# Side-Chain Substitutions in a Minibinder for Bacterial NADH-Quinone Oxidoreductase

The target is bacterial NADH-quinone oxidoreductase, shown here as a sequence that may be a single domain of the protein.

Target sequence: MTDEQKYAVSEIVKSALGGMVVSIDQPRPNRIYVLVDQKDFPAAAKVVYEQLGGRLATSTALEVRDAVELIYHFMLETEMVLCNLKTLVMKPELKVGSVGAFLPGADWIEREMAEMYGVTFEGHPDPRHLLLPDGWPEGNYPMRKDFPQQPGTESGETKPVVY

Starting binder sequence: GRPRGIPAEDRQRYALRLLVIGSHLENGRMPVEEARRKLMRIRRELARKGIDQEDIDSAIRIIEANPDNREAVVEVFFDLFDRFQ

This is the structural model for those sequences.
Amino acid sequence: MTDEQKYAVSEIVKSALGGMVVSIDQPRPNRIYVLVDQKDFPAAAKVVYEQLGGRLATSTALEVRDAVELIYHFMLETEMVLCNLKTLVMKPELKVGSVGAFLPGADWIEREMAEMYGVTFEGHPDPRHLLLPDGWPEGNYPMRKDFPQQPGTESGETKPVVY
Amino acid sequence: GRPRGIPAEDRQRYALRLLVIGSHLENGRMPVEEARRKLMRIRRELARKGIDQEDIDSAIRIIEANPDNREAVVEVFFDLFDRFQ
Repeated sequence: MTDEQKYAVSEIVKSALGGMVVSIDQPRPNRIYVLVDQKDFPAAAKVVYEQLGGRLATSTALEVRDAVELIYHFMLETEMVLCNLKTLVMKPELKVGSVGAFLPGADWIEREMAEMYGVTFEGHPDPRHLLLPDGWPEGNYPMRKDFPQQPGTESGETKPVVY
Repeated sequence: GRPRGIPAEDRQRYALRLLVIGSHLENGRMPVEEARRKLMRIRRELARKGIDQEDIDSAIRIIEANPDNREAVVEVFFDLFDRFQ
């Protein structure tokens, strides 16, 4: 596809997601960033997967001041365009619908995110700890800013979780 | 060219790490120096495994030659992602 044709993919994504789109940006022909509200995230992910034929390559989470930002990196393989679906899961509730039921690769990612950031994925099939030992105290989330850490960690930044 | 001697599952894992770094750089979530440090960590991991590092070394040289060009550094990570997947 030409670069001009790839910019049409952004319009297809925007049209398919419709009113769920909070913002959309395409800094390069092959990379799209779409922000949706957390209430719409499962439906948006389903549209990207089922309607747009996106393959989930990986997901990341990053704590920001008032939320945990989730990014699901979907490859639209026919177009060779990366569709990055973003949402902000707001504090203090930190609740968002699970996509693990229809994206089996997402199941493991959601368990790790729940364990590390304290995000509750509603409808998640197995909430057991993946990385932390059994008996780890609830409320102690290693990738959050309020976790006891070495002095000198910069405020407002946490280590991204990469699967 | 694909990196030589890297098992397919490791190559995919490195590809995904490179993708995330590139995306965080592009979204302004990561400073260039942090991205460079993460790339050096990948280089060290490959070296410990005895895996050819030519693509990583070439990428590091491009980053070091372009210290103030964030956009060029972003493209290095997406080029590496393409090579590794």

Structures and binding outcomes alike are computed: every verdict rests on a predicted interface, and none on a measurement.

## 1. Gly5Asp

The first substitution, Gly5Asp, is made in the starting binder, which serves as the first parent sequence (the best design so far). It is predicted to be neutral for binding. Residue 5 lies in a loop of the binder, and neither the original glycine nor the new aspartate makes a lasting contact with the target. The substitution adds a negative charge and a longer side chain, but probably too far from the target for either to matter. The parent sequence stays as it is.

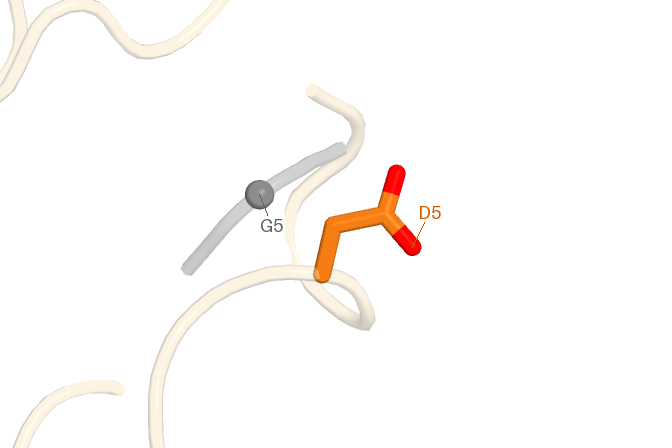
Close-up of Gly5Asp, with the old side chain in gray and the new one in orange; no target residue, which would be blue, is close enough to be drawn. Only one of the repeated predictions is pictured each time, with dashes for its possible hydrogen bonds; only those that persist from model to model count as bonds in the text.

## 2. Glu34Ile/Glu75Gln

With Glu34Ile/Glu75Gln in place, binding to the target is predicted to be far weaker than for the parent sequence. The two positions play different parts. Glu34, on the binder's helix 2, has no lasting contact with the target. Glu75, on helix 4, packs against target Arg28 and forms salt bridges with both Arg28 and Arg31. The model of the double variant is too uncertain for new contacts to be read from it. Glutamine is close to glutamate in size but carries no charge, so weaker attraction to the two arginines is a plausible reason. The substitutions arrive together, however, and the trial cannot divide the loss between them. Neither is carried forward.

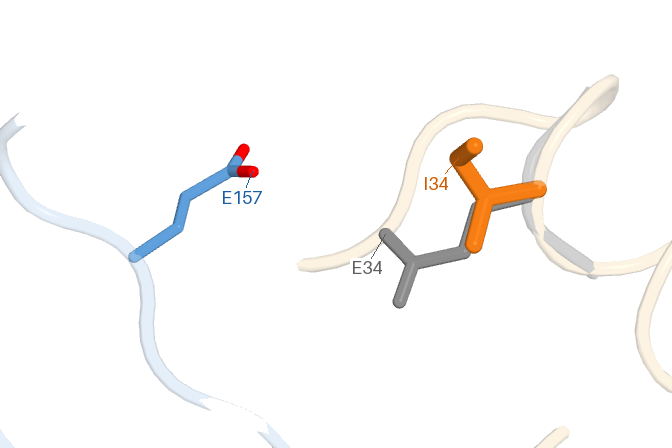
Close-up of Glu34Ile, the variant laid onto the earlier design's pose, with target residue Glu157 drawn.

## 3. Leu16Phe/Val74Pro

The binder is changed by Leu16Phe/Val74Pro, and what follows for binding is a predicted impairment. Leu16, on helix 1, packs against target Ala57 and Thr58; phenylalanine keeps the contact with Ala57 but not the one with Thr58. Val74, on helix 4, only grazes target Arg31, and proline loses even that. The binder also settles differently on the target. Val20 no longer packs against Thr60, Glu26 leaves Pro27, and Asn27 leaves Tyr33. Proline fits poorly within a helix, so a disturbed helix 4 may contribute, though the pair does not isolate that effect. The parent sequence is retained.

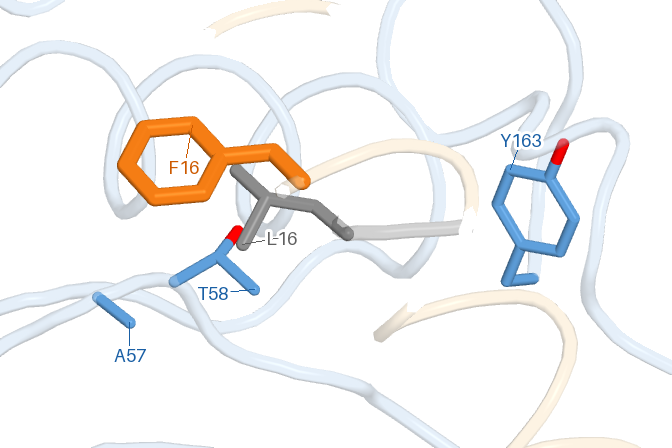
Close-up of Leu16Phe, with target residues Ala57, Thr58 and Tyr163 drawn.

## 4. Arg29Lys/Phe78Glu

For Arg29Lys/Phe78Glu, the bottom line is poorer predicted binding. Arg29, in a loop of the binder, packs against target Leu62 and forms a salt bridge with Glu69; lysine keeps the salt bridge and loses the packing. Phe78, on helix 4, packs against target Arg31. Its glutamate replacement packs against Arg28 and Arg31, hydrogen-bonds to Asn30 and forms a salt bridge with Arg31.

The pose shifts as well. Val20 trades Thr60 for His73, Ser23 now packs against Tyr33, and His24 gains a hydrogen bond to Thr60. Against these gains, Asn27 loses its hydrogen bond to Lys86, and Glu75 loses its salt bridge with Arg31. The new acid may therefore be partly replacing an attraction that Glu75 already supplies. Neither substitution is kept.

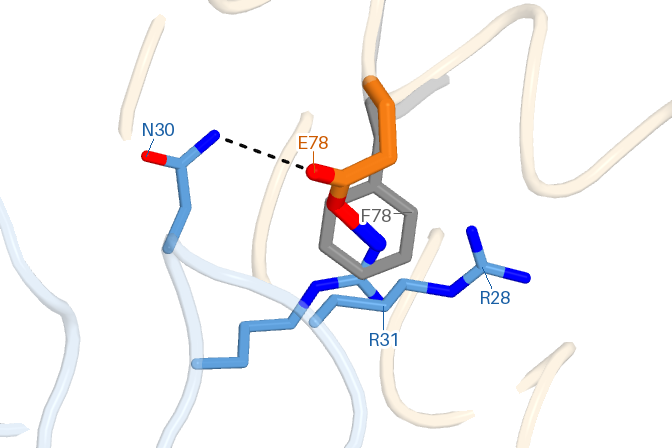
Close-up of Phe78Glu, the old binder laid onto the new pose, with target residues Arg28, Asn30 and Arg31 drawn.

## 5. Glu75Tyr

Glu75Tyr, made alone, is predicted to be strongly destabilizing for binding. In the parent sequence, Glu75 packs against target Arg28 and bridges to both Arg28 and Arg31. With tyrosine there, the prediction no longer settles on a dependable arrangement of the two proteins. Tyrosine offers an aromatic ring and a hydroxyl group but no negative charge, which probably suits a site flanked by two arginines poorly. Because nothing else changes, the predicted loss belongs to this position. The parent sequence keeps Glu75.

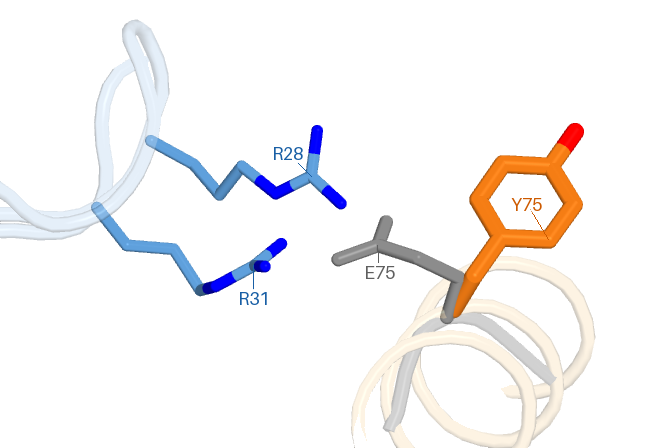
Close-up of Glu75Tyr, the variant laid onto the earlier design's pose, with target residues Arg28 and Arg31 drawn.

## 6. Glu71Gln

With Glu71Gln in place, binding to the target is predicted to be far weaker than for the parent sequence. Glu71 sits on helix 4, where it forms a salt bridge with target Arg28. Glutamine has nearly the same size and remains polar, but it is neutral and cannot form that salt bridge. The modelled complex becomes too unsure to show what glutamine does instead. Since the substitution changes charge far more than size, the missing charge is the likeliest reason for the loss. Glu71 is retained.

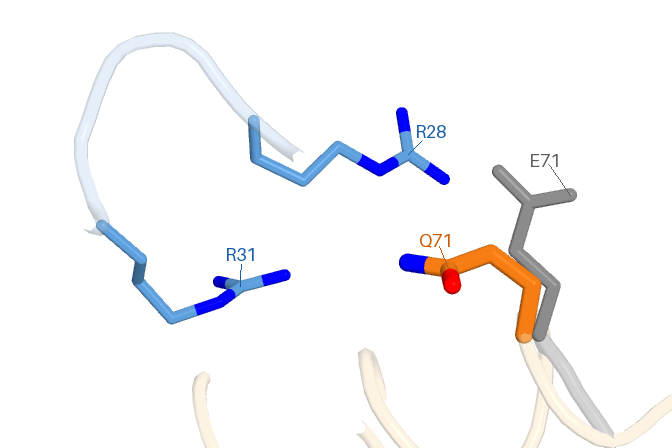
Close-up of Glu71Gln, the variant laid onto the earlier design's pose, with target residues Arg28 and Arg31 drawn.

## 7. Glu26Tyr/Glu71Ile

The binder is changed by Glu26Tyr/Glu71Ile, and what follows for binding is a large predicted impairment. Glu26, on helix 1, packs against target Pro27, Arg31 and Tyr33, forms a salt bridge with Arg31 and hydrogen-bonds to Tyr33. Glu71, on helix 4, bridges to Arg28. No trustworthy placement of the variant emerges, so its contacts remain unknown. Both substitutions remove a negative charge that faces a target arginine, which probably weakens the attraction in two places. How much each contributes cannot be told from the pair. Both glutamates stay in the parent sequence.

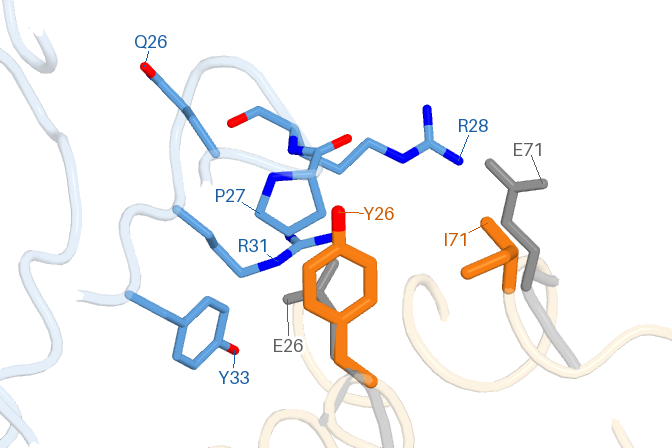
Close-up of Glu26Tyr/Glu71Ile, the variant laid onto the earlier design's pose, with target residues Gln26, Pro27, Arg28, Arg31 and Tyr33 drawn.

## 8. Ser23Asn/Glu34Lys

For Ser23Asn/Glu34Lys, the bottom line is much poorer predicted binding. Ser23, on helix 1, hydrogen-bonds to target Tyr33. Asparagine is also polar but larger, and may be harder to fit at this position. Glu34, on helix 2, has no lasting contact with the target, and lysine reverses its charge. The predicted complex is not definite enough to reveal whether asparagine recovers the hydrogen bond, and the two effects cannot be separated. The parent sequence is unchanged.

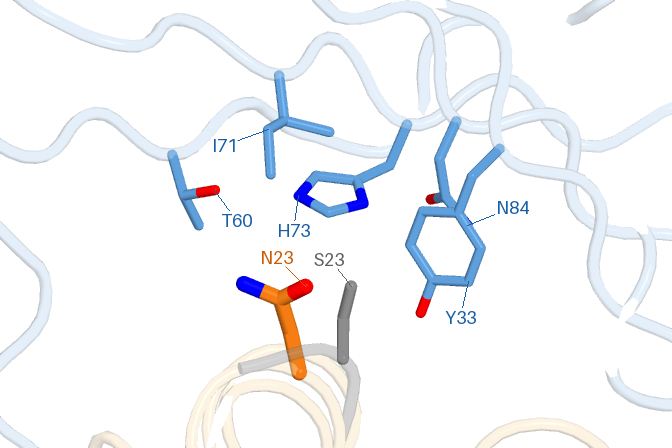
Close-up of Ser23Asn, with target residues Tyr33, Thr60, Ile71, His73 and Asn84 drawn.

## 9. Leu16Phe

Leu16Phe, now made alone, is predicted to be neutral for binding. Both the original leucine and the new phenylalanine pack against target Ala57 and Thr58. The likely reason is that both side chains are nonpolar and cover the same small patch. The result also bears on trial 3, where this substitution accompanies Val74Pro in the same parent sequence: the proline, or its combination with phenylalanine, is the more probable source of that loss. Leu16 remains in the parent sequence.

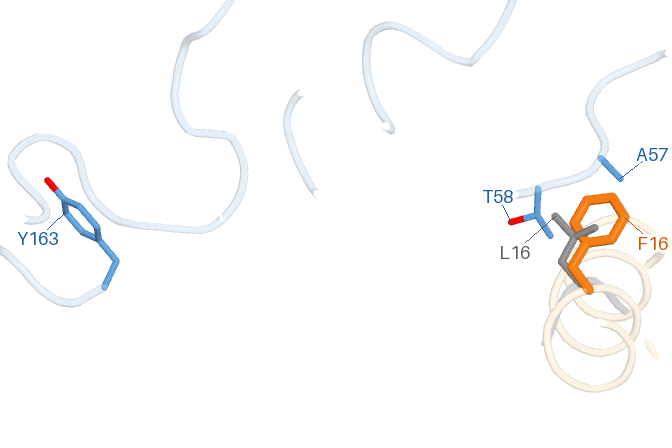
Close-up of Leu16Phe, with target residues Ala57, Thr58 and Tyr163 drawn.

## 10. Gln85Asn

With Gln85Asn in place, binding to the target is predicted to be about the same as for the parent sequence. Position 85 is the last residue of the binder and lies in a loop. Neither glutamine nor asparagine holds a lasting contact with the target in these two models. The substitution shortens the side chain but preserves its amide group, so little change in chemistry is expected. Gln85 is retained.

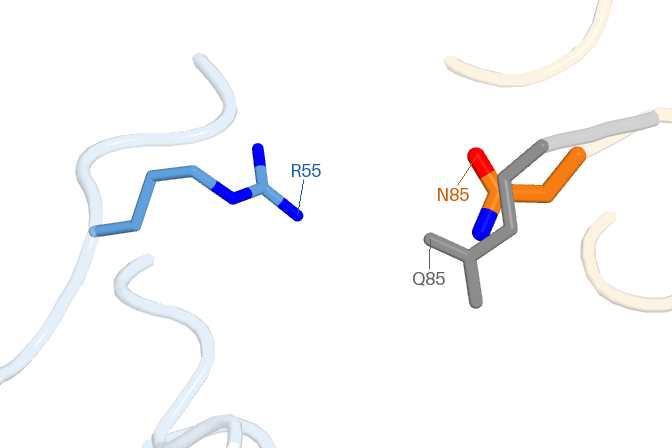
Close-up of Gln85Asn, with target residue Arg55 drawn.

## 11. Phe78Thr

The binder is changed by Phe78Thr, and what follows for binding is a large predicted impairment. Phe78, on helix 4, packs against target Arg31. Threonine is much smaller and has no aromatic ring, so it probably leaves part of this surface uncovered. The model cannot place the variant with any assurance, and the contacts of threonine stay unresolved. As a single substitution, it ties the predicted loss directly to position 78. The parent sequence keeps Phe78.

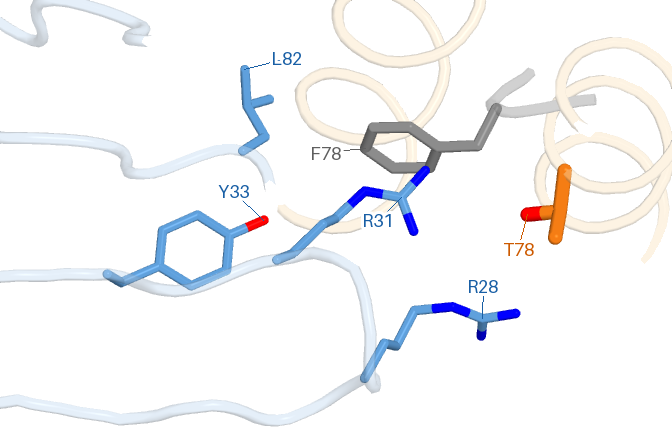
Close-up of Phe78Thr, with target residues Arg28, Arg31, Tyr33 and Leu82 drawn.

## 12. Glu34Lys/Val74Leu

For Glu34Lys/Val74Leu, the bottom line is much poorer predicted binding. Glu34, on helix 2, makes no lasting contact with the target, while Val74, on helix 4, comes only marginally within reach of target Arg31. Lysine reverses a charge, and leucine enlarges a nonpolar side chain. Neither original residue makes a contact strong enough to explain so large a loss, and the variant yields no reliable pose that might supply a reason. Neither substitution is carried forward.

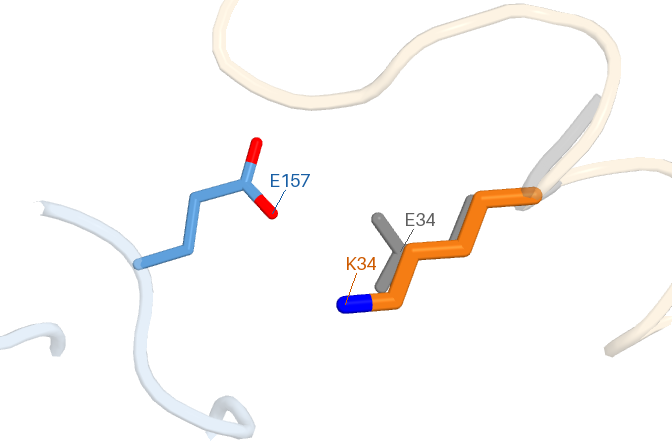
Close-up of Glu34Lys, the variant laid onto the earlier design's pose, with target residue Glu157 drawn.

## 13. Met40Glu/Ala59Gly

Met40Glu/Ala59Gly is predicted to be stabilizing for binding. Met40 lies on helix 2 and Ala59 on helix 3, and neither touches the target in a lasting way before or after the change. Glutamate replaces a nonpolar side chain with a charged one, and glycine removes a methyl group. The contacts do not explain the gain, nor does the trial show which substitution is responsible. Both are carried forward, so the parent sequence now contains Glu40 and Gly59.

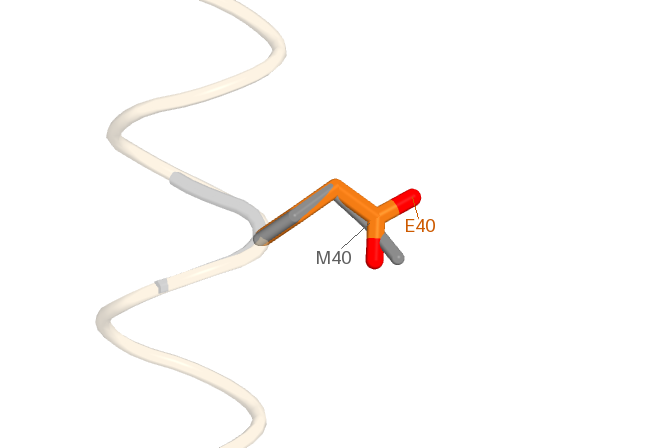
Close-up of Met40Glu, the old binder laid onto the new pose, with no target residue close enough to be drawn.

## 14. Leu16Asn/Glu75Phe

With Leu16Asn/Glu75Phe in place, binding to the target is predicted to be far weaker than for the parent sequence. Asn16 keeps the packing against target Thr58 and hydrogen-bonds to the backbone of Ala57. Phe75, by contrast, has no lasting contact with the target, whereas Glu75 packs against Arg28 and bridges to Arg28 and Arg31. Elsewhere, Glu26 no longer packs against Pro27 or Arg31, and Asn27 no longer packs against Tyr33. The lost charge at position 75 is a likely contributor, although the pair does not prove it. The parent sequence retains Leu16 and Glu75.

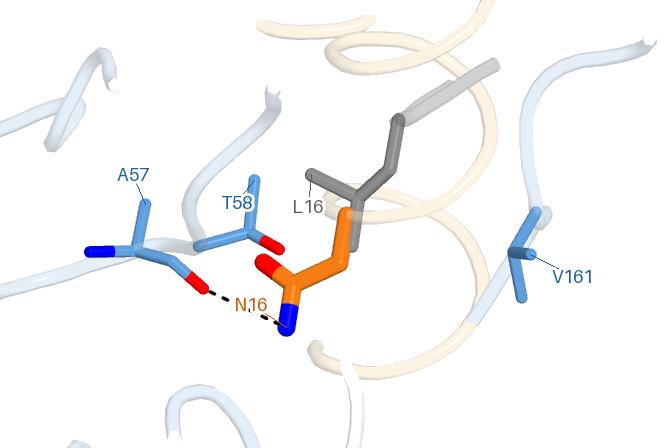
Close-up of Leu16Asn, with target residues Ala57, Thr58 and Val161 drawn.

## 15. Leu16Gln/Phe78Trp

The binder is changed by Leu16Gln/Phe78Trp, and what follows for binding is a large predicted impairment. Leu16 packs against target Ala57 and Thr58. Phe78, in the current parent sequence, packs against both Arg31 and Leu82. Glutamine brings polarity to the first site; tryptophan keeps an aromatic character at the second but is larger, and may not fit the same space. The interface is predicted too loosely to test either idea, and the pair leaves the blame undivided. Both original residues are kept.

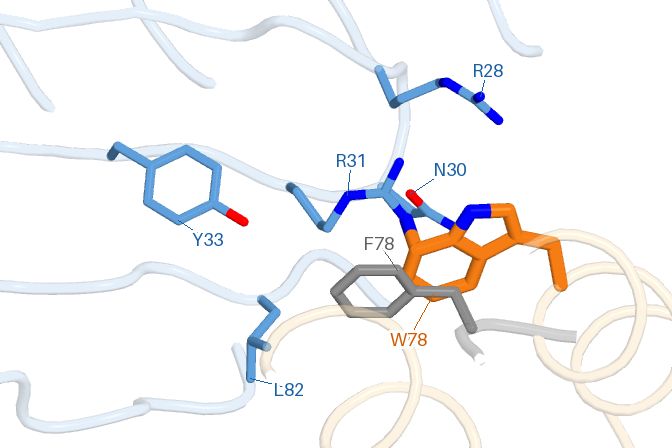
Close-up of Phe78Trp, with target residues Arg28, Asn30, Arg31, Tyr33 and Leu82 drawn.

## 16. Ser23Thr

For Ser23Thr, the bottom line is improved predicted binding. Ser23 hydrogen-bonds to target Tyr33; Thr23 gives up that bond and packs against His73. Other contacts disappear too: Asn27 loses its packing against Tyr33 and its hydrogen bond to Lys86, and Glu71 loses its salt bridge with Arg28. Threonine's additional methyl group probably favors the new packing, but the contacts do not fully explain why the balance is favorable. Thr23 joins Glu40 and Gly59 in the parent sequence.

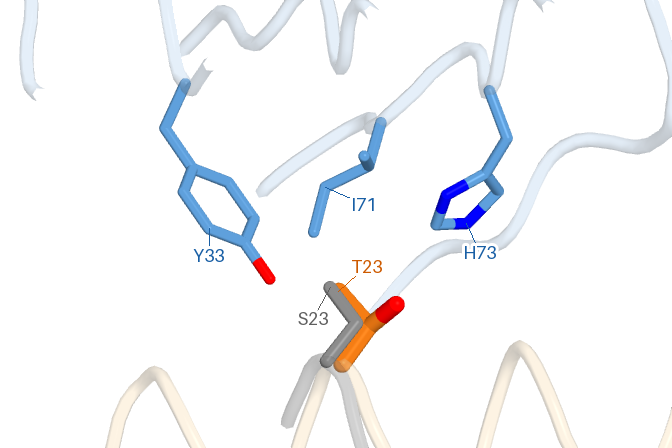
Close-up of Ser23Thr, with target residues Tyr33, Ile71 and His73 drawn.

## 17. Phe78Arg

Phe78Arg is predicted to be strongly destabilizing for binding. Phe78 packs against target Arg31 and Leu82. Arginine replaces its nonpolar ring with a long, positively charged side chain close to target arginines, so repulsion between like charges is a likely reason. No firm pose is available to show where the new side chain goes. The parent sequence keeps Phe78.

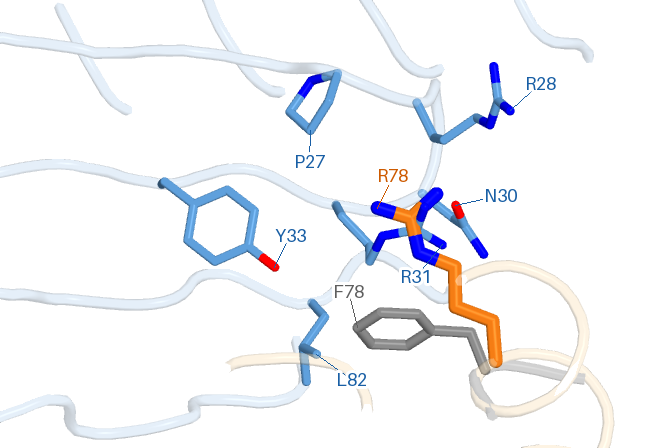
Close-up of Phe78Arg, the variant laid onto the earlier design's pose, with target residues Pro27, Arg28, Asn30, Arg31, Tyr33 and Leu82 drawn.

## 18. Leu16Asn/Leu46Met

With Leu16Asn/Leu46Met in place, binding to the target is predicted to be stronger than for the parent sequence. Leu16 packs against target Ala57 and Thr58. Asn16 keeps the contact with Thr58 and exchanges the other for a hydrogen bond to the backbone of Ala57, a polar interaction that may help here. Leu46, on helix 2, has no lasting contact with the target, and neither does Met46. The share of each substitution in the gain is unknown. Both are carried forward.

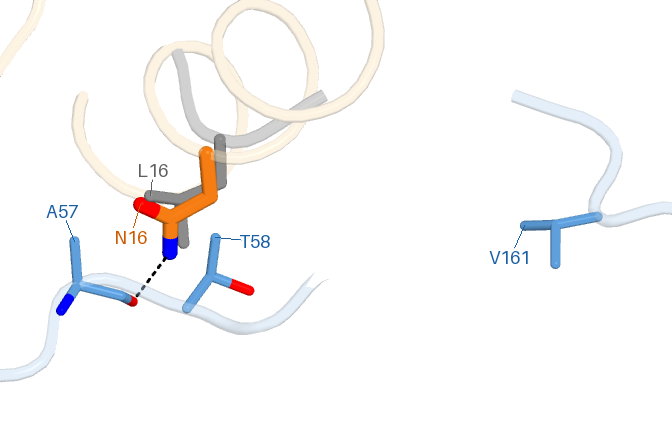
Close-up of Leu16Asn, with target residues Ala57, Thr58 and Val161 drawn.

## The final design

The last trial gives the best design overall, and its predicted binding is far better than that of the starting binder. It carries Leu16Asn, Ser23Thr, Met40Glu, Leu46Met and Ala59Gly.

Final binder sequence: GRPRGIPAEDRQRYANRLLVIGTHLENGRMPVEEARRKLERIRREMARKGIDQEDIDSGIRIIEANPDNREAVVEVFFDLFDRFQ

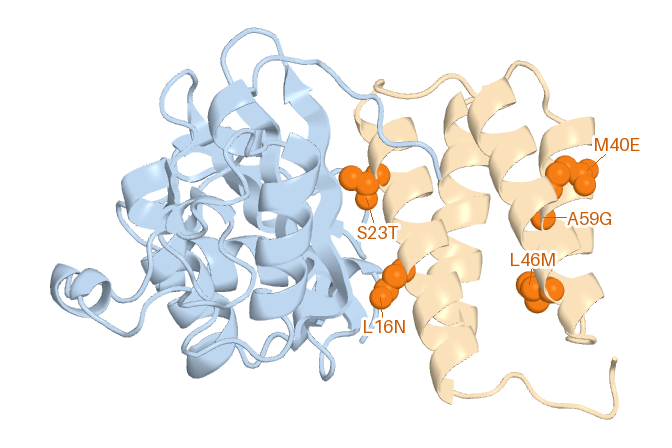
The whole final complex, with the target in pale blue, the binder in pale orange, and the side chains that differ from the start shown as orange spheres.

## What this target wants from a binder

The predictions favor negative charge opposite target Arg28 and Arg31. In the final model, Glu71 and Glu75 both bridge to Arg28, while Glu75 and Glu26 both bridge to Arg31. Single substitutions support keeping the acids at 71 and 75: neutral glutamine at 71 and tyrosine at 75 each bring a large predicted loss. The case for Glu26 is less certain, because it is replaced only together with Glu71.

Position 78 favors phenylalanine, which packs against Arg31 and Leu82. Threonine and arginine fail there on their own in the predictions; glutamate and tryptophan also do poorly, but only alongside other substitutions. A small or positively charged side chain is best avoided.

On helix 1, position 16 tolerates leucine or phenylalanine, and asparagine appears in the best design, though its own contribution is not isolated. Position 23 favors threonine, packed against His73, over serine. Leu19, which packs against His73 and Leu82, is never varied, so its importance is only inferred. In the nearby loop, Arg29 pairs with Glu69 and covers Leu62; lysine keeps only the charge pairing, in a trial that also changes Phe78.

Positions without direct contacts still deserve care. Every trial that replaces Glu34 predicts a large loss, always with a second substitution present, whereas Met40Glu/Ala59Gly predicts a gain that the contacts cannot explain. Proline at position 74, within helix 4, is also a poor prospect. Taken together, the predictions favor keeping the acidic residues and Phe78 in place and making modest adjustments on helix 1. Whether any of these designs binds in reality remains unknown.